# Substitutions in a minibinder against a DUF4279 protein

The target was a DUF4279 domain-containing protein from Labrys.

Target sequence: MSNVVPFGRKKQDDENSQQDMQRFDVQLFIVHPSIEPDEITAAIGLEPTRQHPAGKPRVTPKGTSLPGVYPDTRWRYSERHHVEEQWFASSVEELVDRLLPHKSFLLGLRESGGETCVIVQFLGDGYFGDEVPLRTLAKLVELGLDFGIEVFDVPQN

Starting minibinder: MRFDLSDPAQRAEFLRRARELAAEIRRRSNRPKLSPEEIYDQVLDVFARRGVPVTGDLDLVLEALE

Modelled complex:
């Protein structure tokens, strides 16, 4: 009798302990020929998950030198979400809404040769369906942001 | 399955798989200017998604994916 969990009362922590949990990342990705990555962070207030500055010597994660210099600045902010908690279009809109106050800065990046996009990266098996509503698409256009989708289809062994 | 990069045999097998995946990503990407750093991140995300631990000097992975 007590082995039956009532509807709507499932212990999510037990299910989240599996290694193949469904997730998606919503990312802001910026490539620019010359801007300092710290200027992007200061302007939009998002802490990047990865960055490197144009023209500086390439280094490994541990700081070991690699041949050459970075040909451009790359700046990437990423938010991780689980499909059980939120639909991806909602996460896209939340990020885009946080970017709206920075419209002039973002458009300026494109005017000076930059590329800017919001990317949804799907990581895992299962259903990821959603709709990006017209209001969100309009905001992406207003901010000059491309919209990208990355799906990792990883074969077993 | 797991890969400890301090072990030469495990390192060699991991790097073989990583290079194969990197080649697939480059071939199938609609973004022709993926940096080696982006490829490195994507490869590591794939192994993390599959629950395959990779330990040791990850600089070797970035260097291999040049």
């Amino acid at each position: 009798m007590s082995n039956v969990v009532p509807f709507g009362r499932k212990k999510q922590d037990d299910e989240n302990s599996q290694q193949d949990m469904q997730r998606f990342d919503v990312q802001l990705f910026i490539v620019h020929p010359s801007i300092e990555p710290d200027e992007i962070t200061a302007a939009i207030g998002l802490e990047p998950t990865r960055q490197h500055p144009a023209g500086k010597p390439r280094v490994t994660p541990k700081g070991t030198s690699l041949p050459g210099v970075y040909p451009d600045t790359r700046w990437r902010y990423s938010e991780r979400h689980h499909v059980e908690e939120q639909w991806f279009a909602s996460s896209v809109e939340e990020l885009v809404d946080r970017l709206l106050p920075h419209k002039s800065f973002l458009l300026g990046l494109r005017e000076s040769g930059g590329e800017t996009c919001v990317i949804v990266q799907f990581l895992g098996d299962g259903y990821f369906g959603d709709e990006v509503p017209l209001r969100t698409l309009a905001k992406l256009v207003e901010l000059g942001l491309d919209f990208g989708i990355e799906v990792f289809d990883v074969p077993q062994n | 399955m797991r890969f400890d990069l301090s072990d030469p045999a495990q390192r060699a097998e991991f790097l073989r798989r990583a290079r194969e995946l990197a080649a697939e990503i480059r071939r199938r990407s609609n973004r022709p200017k993926l940096s080696p750093e982006e490829i490195y991140d994507q490869v590591l995300d794939v192994f993390a998604r599959r629950g395959v631990p990779v330990t040791g000097d990850l600089d070797l992975v970035l260097e291999a994916l040049e």

All structures and effects of substitution described here were predicted by computer, and none was measured.

## R17Q, E38M and E66K

With R17Q, E38M and E66K, computed binding went down, and the mutant could not be placed reliably. Binder E38, in helix 2, had rested against target F29 and formed salt bridges with R74 and R76, while the binder's terminal E66 had paired with target R58. Removing acids from this basic surface was a plausible cause, though not an isolated one. The starting design remained the running best.

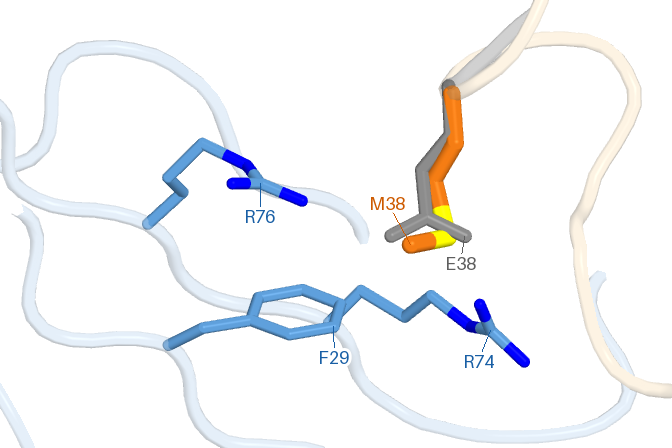
E38M near target F29, R74 and R76, with the mutant overlaid on the earlier pose (old side chain gray, new orange, target residues blue). Throughout, dashed lines are the polar contacts of just the one model drawn; only those that persist from model to model count as bonds in the text.

## S35E and E38S

Together, S35E and E38S were predicted to destabilize the complex, leaving its geometry uncertain. Binder S35, in the loop before helix 2, had lain against target R74. Serine at 38 was too short and uncharged to reproduce the glutamate's contacts, and a new acid at 35 apparently could not compensate.

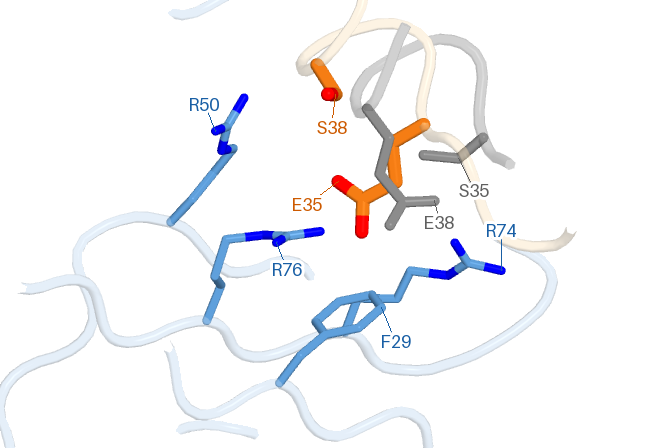
S35E and E38S beside target F29, R50, R74 and R76.

## E37W, R49I and E63Q

The modelled interface deteriorated with E37W, R49I and E63Q, and no dependable pose emerged. In binder helix 2, E37 had paired with target R58 and R49 had touched target L123, whereas E63 in helix 3 had only grazed the target. Tryptophan could not preserve the salt bridge, making it a reasonable suspect.

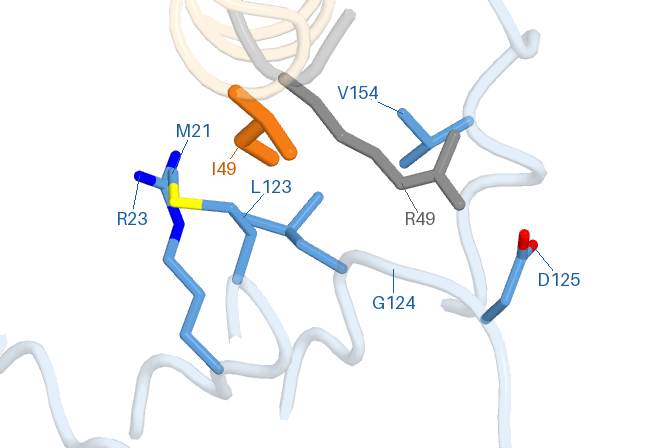
R49I near target L123, G124 and V154.

## M1L

M1L left computed binding essentially unchanged and was not kept. The binder's first residue had merely brushed target N157, and leucine made no lasting contact. Contacts appeared elsewhere, from binder I25 to target F152 and binder R31 to target F29, without a net benefit.

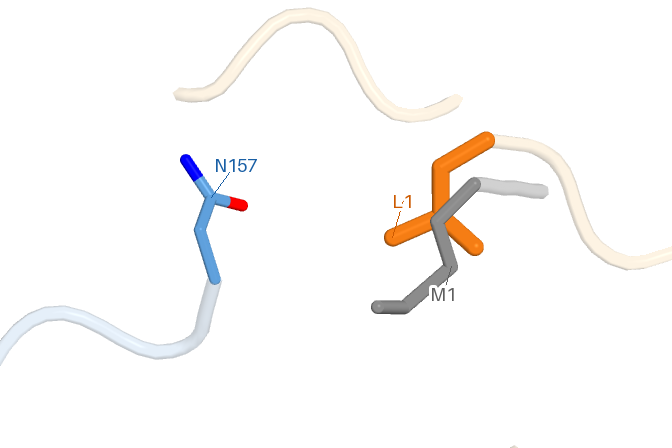
M1L near target N157.

## R49V and E63I

Computed binding went up with R49V and E63I, and this mutant became the running best. Binder V49 still met target L123, and I63 lay lightly against target T60 and L66. The binder shifted, bringing its R50 against target P155. Both substitutions replaced a charge with a hydrocarbon side chain near a target leucine, which probably suited these surfaces, but their contributions could not be separated.

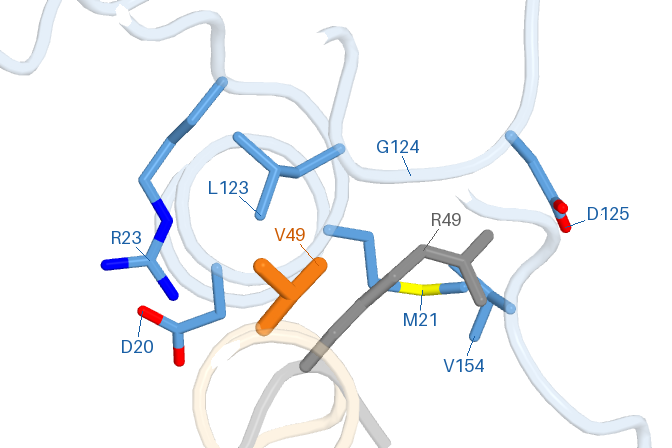
R49V near target L123, G124 and V154.

## S35W, E37W and E38M

The combination of S35W, E37W and E38M was predicted to destabilize the complex. Both tryptophans lay against target H52 and R74, with W37 also reaching target R50, and M38 retained the contact with target F29. However, the salt bridges to target R58, R74 and R76 disappeared. Added nonpolar bulk seemed a poor exchange for charge pairing here.

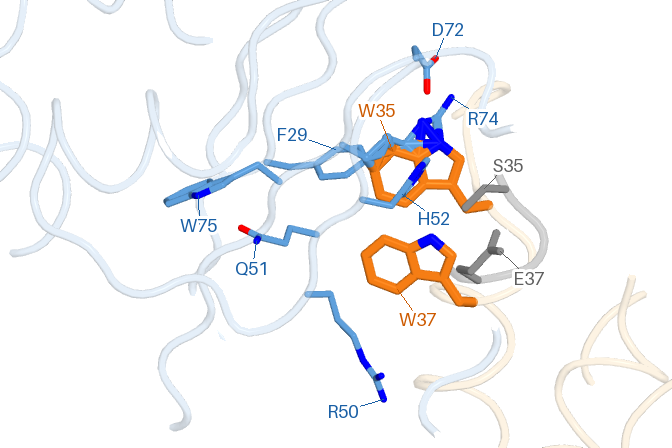
E37W and S35W near target R50, H52 and R74.

## L34Q, R50I and D57E

L34Q, R50I and D57E lowered computed binding and left the binder without a trustworthy placement. Binder L34 had skimmed target R74, binder R50 had leaned on target V154 and P155, and binder D57, in the loop before helix 3, had paired with target K62. Since D57E conserved charge, shape or reach may have mattered, but the cause remained unresolved.

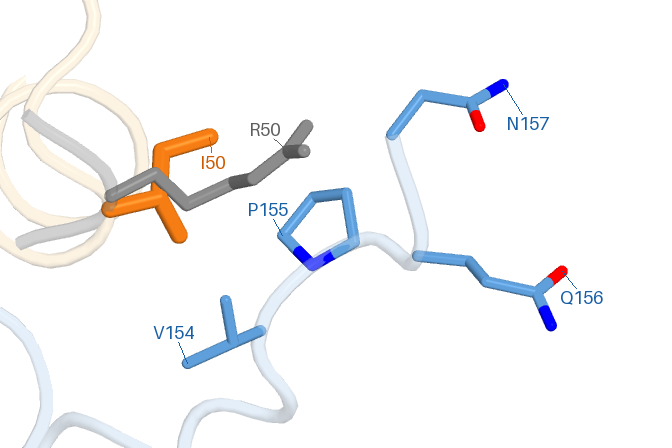
R50I near target V154 and P155, with the mutant overlaid on the earlier pose.

## E37W and I63Q

With E37W and I63Q, the modelled interface deteriorated and the pose became uncertain. Binder position 37 gave up the acid that had paired with target R58, and position 63 became polar beside target L66. Every mutant carrying W37 had fared worse, although each also carried other substitutions.

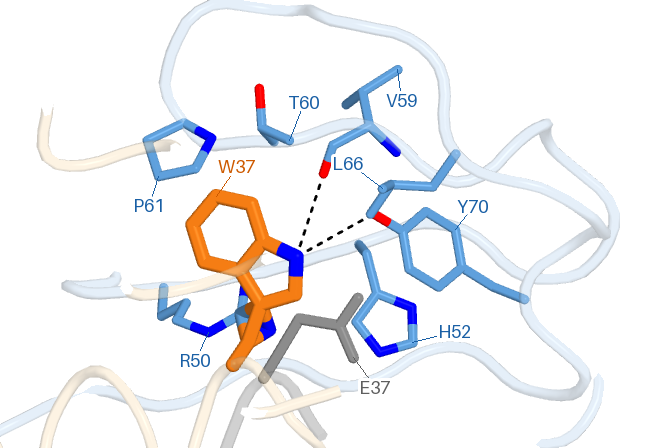
E37W near target R50, H52, T60 and P61.

## V49R and R50N

Computed binding went down with V49R and R50N. In a shifted pose, binder R49 formed a salt bridge with target D25 and a hydrogen bond with Q121, and lay along L123 and F152. It also approached the like charge of target R80, while binder N50 kept target V154 but lost P155. These costs may have outweighed the new contacts. The running best kept V49 and R50.

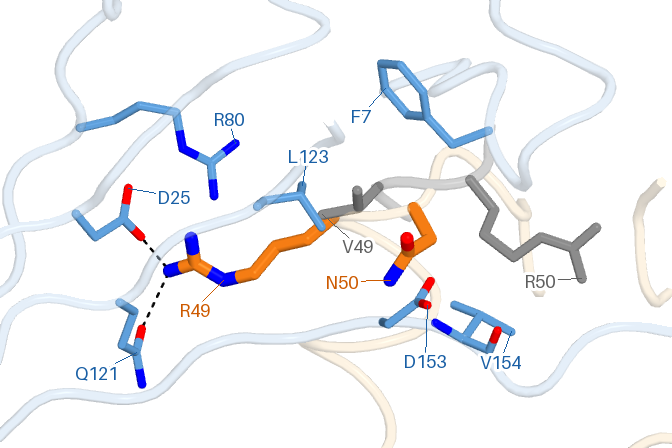
V49R and R50N near target D25, R80, Q121, L123 and V154.

## D45K

D45K was predicted to stabilize the complex greatly and became the running best. In binder helix 2, D45 had paired with target R80 but sat close to the like charge of D25. Lysine reversed this arrangement, pairing with D25 while lying near R80. It also hydrogen-bonded to target Q121 and laid its hydrocarbon stem against L123 and F152.

Elsewhere, binder V49 gained contact with target F152, and binder K33 paired with target E115. The gain belonged to this single substitution, probably because lysine suited both the polar and nonpolar parts of the site.

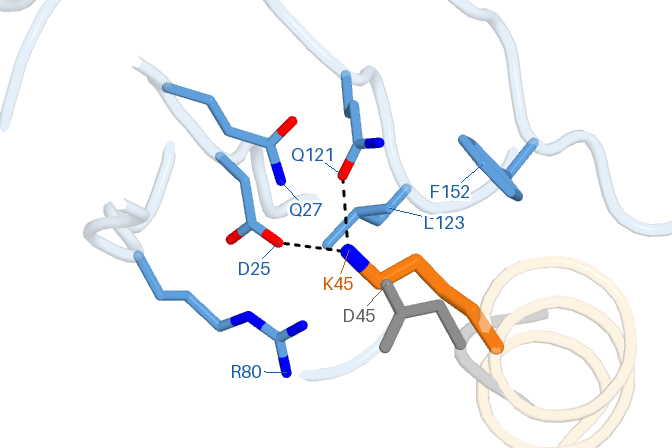
D45K among target D25, R80, Q121, L123 and F152.

## K33N and Y40F

The modelled interface held steady with K33N and Y40F, which were not adopted. Binder loop residue 33 lost its salt bridge to target E115 but kept its hydrogen bond to target R74, made through the backbone. In helix 2, F40 sat more fully against target P61 than tyrosine had. The substitutions were either minor or offset each other.

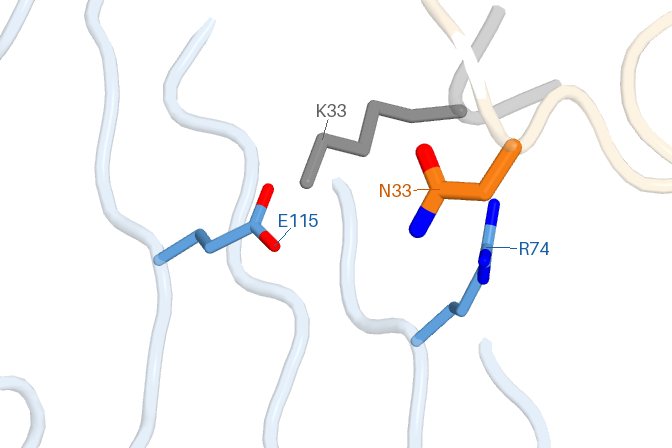
K33N near target R74 and E115.

## L34R, Y40R and L58K

Introducing L34R, Y40R and L58K reduced computed binding. Binder R34 gained a salt bridge with target E150, but R40 exchanged a light contact with target P61 for likely repulsion from target R50. Binder K58, like the leucine before it, stayed off the interface. Replacing leucines with charged residues might also have disturbed the binder's own fold.

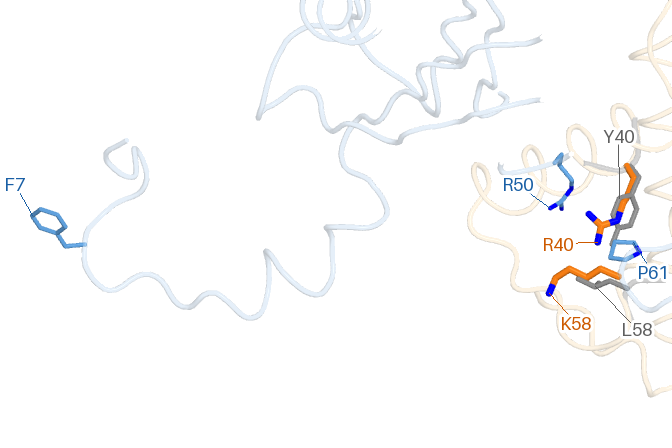
Y40R and L58K, shown with target F7, R50 and P61.

## A48L, D59A and E66V

The modelled interface deteriorated sharply with A48L, D59A and E66V, and no convincing pose remained. Binder D59, in helix 3, had hydrogen-bonded to target T60 and the backbone of K62, which an alanine side chain could not do. Binder E66 had paired with target R58, while A48 had made no consistent contact. Losing the polar hold on this target loop was the likeliest explanation.

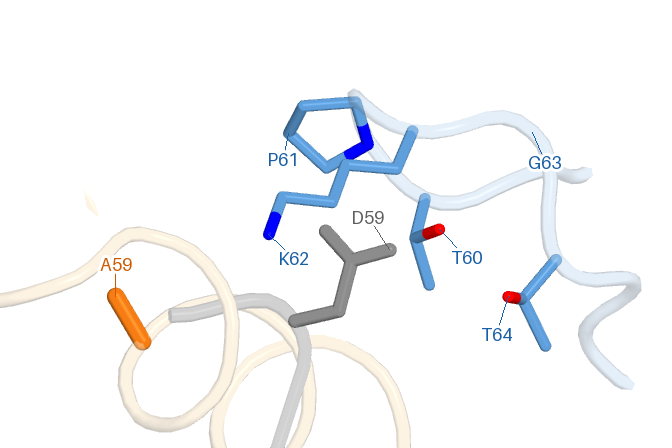
D59A beside the target loop from T60 to T64, with the mutant overlaid on the earlier pose.

## Q42E, K45E and V54I

Q42E, K45E and V54I were predicted to destabilize the complex. Binder E45 still touched target L123 and F152 and paired with R80, but it faced the like charge of D25 and lost the hydrogen bond to Q121. Binder E42 replaced a hydrogen bond to target E150 with another probable repulsion, and position 54 remained away from the target. The result was consistent with a preference for positive charge at 45.

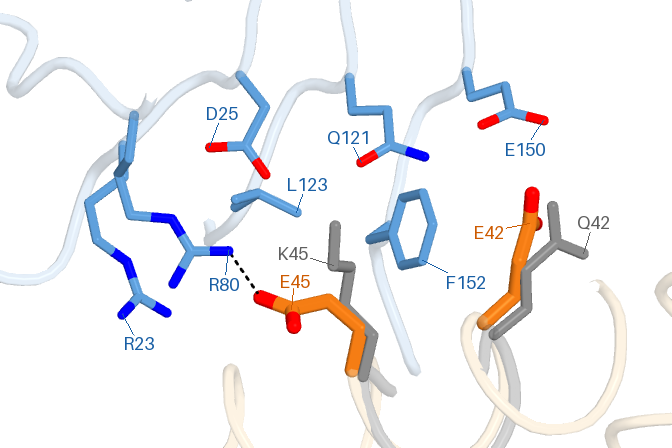
K45E and Q42E near target D25, R80, Q121, E150 and F152.

## V46S and E66S

Computed binding hardly moved with V46S and E66S, so the running best stood. Binder S46 touched target F152 more lightly than valine had. Binder S66 replaced the salt bridge to target R58 with a hydrogen bond, and binder P36 also met that arginine. An acid at the binder's end thus appeared dispensable.

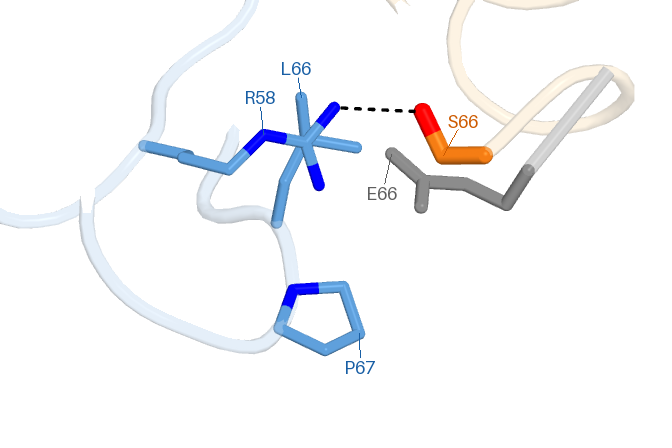
E66S near target R58, L66 and P67.

## K33N, Q42A and E66S

The modelled interface improved with K33N, Q42A and E66S, all of which were carried forward. Binder N33 preserved the backbone hydrogen bond to target R74, and S66 again hydrogen-bonded to target R58, with binder P36 alongside. In helix 2, A42 lost the hydrogen bond to target E150 but stayed against F152.

Because K33N and E66S had each appeared in neutral mutants, Q42A was a plausible contributor, perhaps by fitting more easily beside the aromatic ring. It was never tested alone, however.

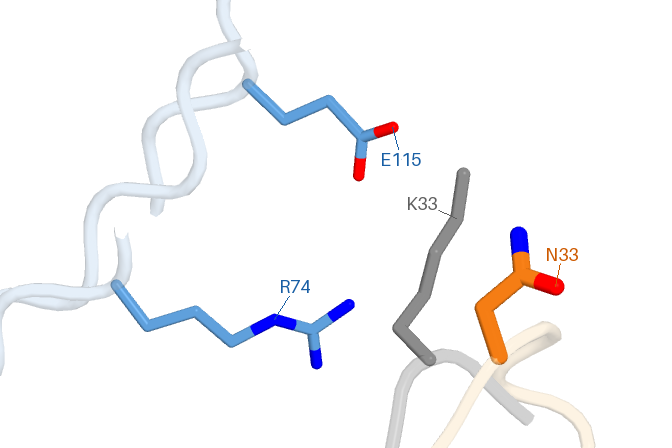
K33N near target R74 and E115.

## E38K and A42L

Computed binding fell with E38K and A42L. Binder K38 found a salt bridge with target E150, but lost the glutamate's contacts with target F29 and R74 and approached the positive R76. Binder L42 touched target F152, as alanine had, and binder D41 gained a salt bridge with target R76. The charge reversal offered the clearer explanation, though leucine's bulk could have contributed.

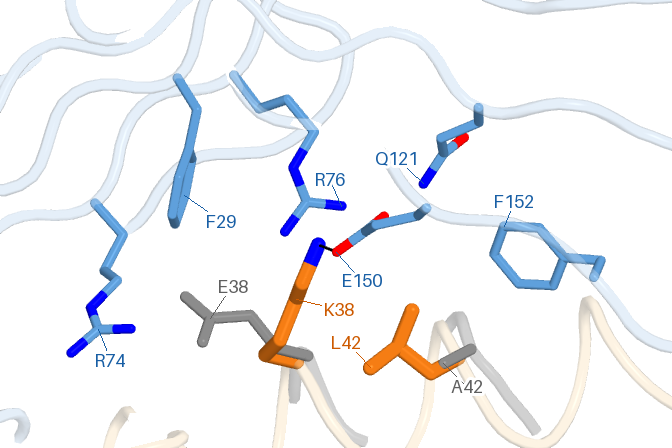
E38K and A42L near target F29, R74, R76, E150 and F152.

## R19L, P32L and V46S

R19L, P32L and V46S had no appreciable effect on the modelled interface and were not retained. Binder position 19, in helix 1, stayed clear of the target. Loop residue L32 reached target E150, while S46 again loosened the contact with target F152 at no evident cost.

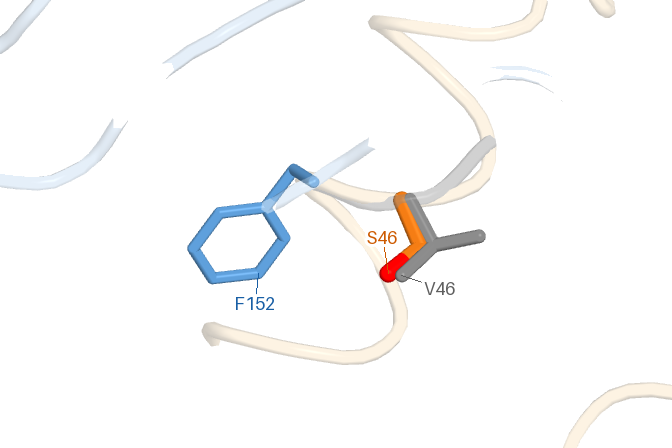
V46S beside target F152.

## The final design

The best design overall carried K33N, Q42A, D45K, R49V, E63I and E66S. Its computed binding was far above that of the starting design, and its interface was predicted with confidence.

Final minibinder: MRFDLSDPAQRAEFLRRARELAAEIRRRSNRPNLSPEEIYDAVLKVFAVRGVPVTGDLDLVLIALS

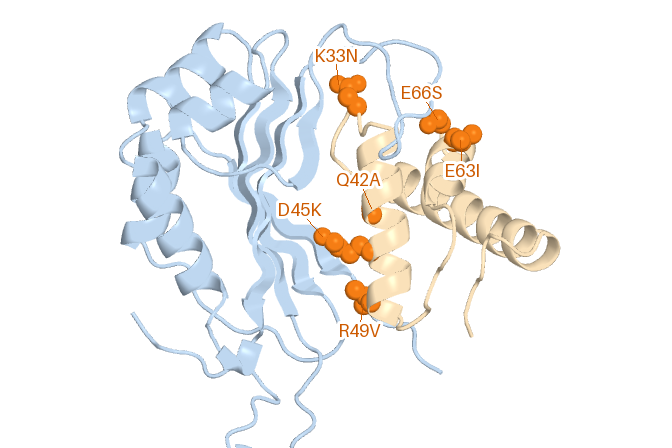
The final complex, with the target pale blue, the binder pale orange and side chains that differ from the start as orange spheres.

## What the predictions favored

Binder helix 2 carried much of the interface. The clearest preference was for lysine at 45, reaching target D25 and Q121 across L123 and F152. Around it, the predictions favored small nonpolar residues, A42 and V49, while position 46 tolerated valine or serine. Binder R50 rested against target P155, and mutants replacing it fared worse.

The target's basic surface favored binder acids: E37 for target R58, E38 for R74, D41 for R50 and D57 for K62. In helix 3, binder D59 supplied hydrogen bonds to the target loop, while L62 and I63 covered target T60 and L66. Neutral polar residues sufficed at binder positions 33 and 66.

The predictions argued against acids at 45, positive charges at 38 or 40, tryptophan at 37 and removal of D59. Apart from the preference at 45, these lessons came from combined substitutions and were correspondingly less certain.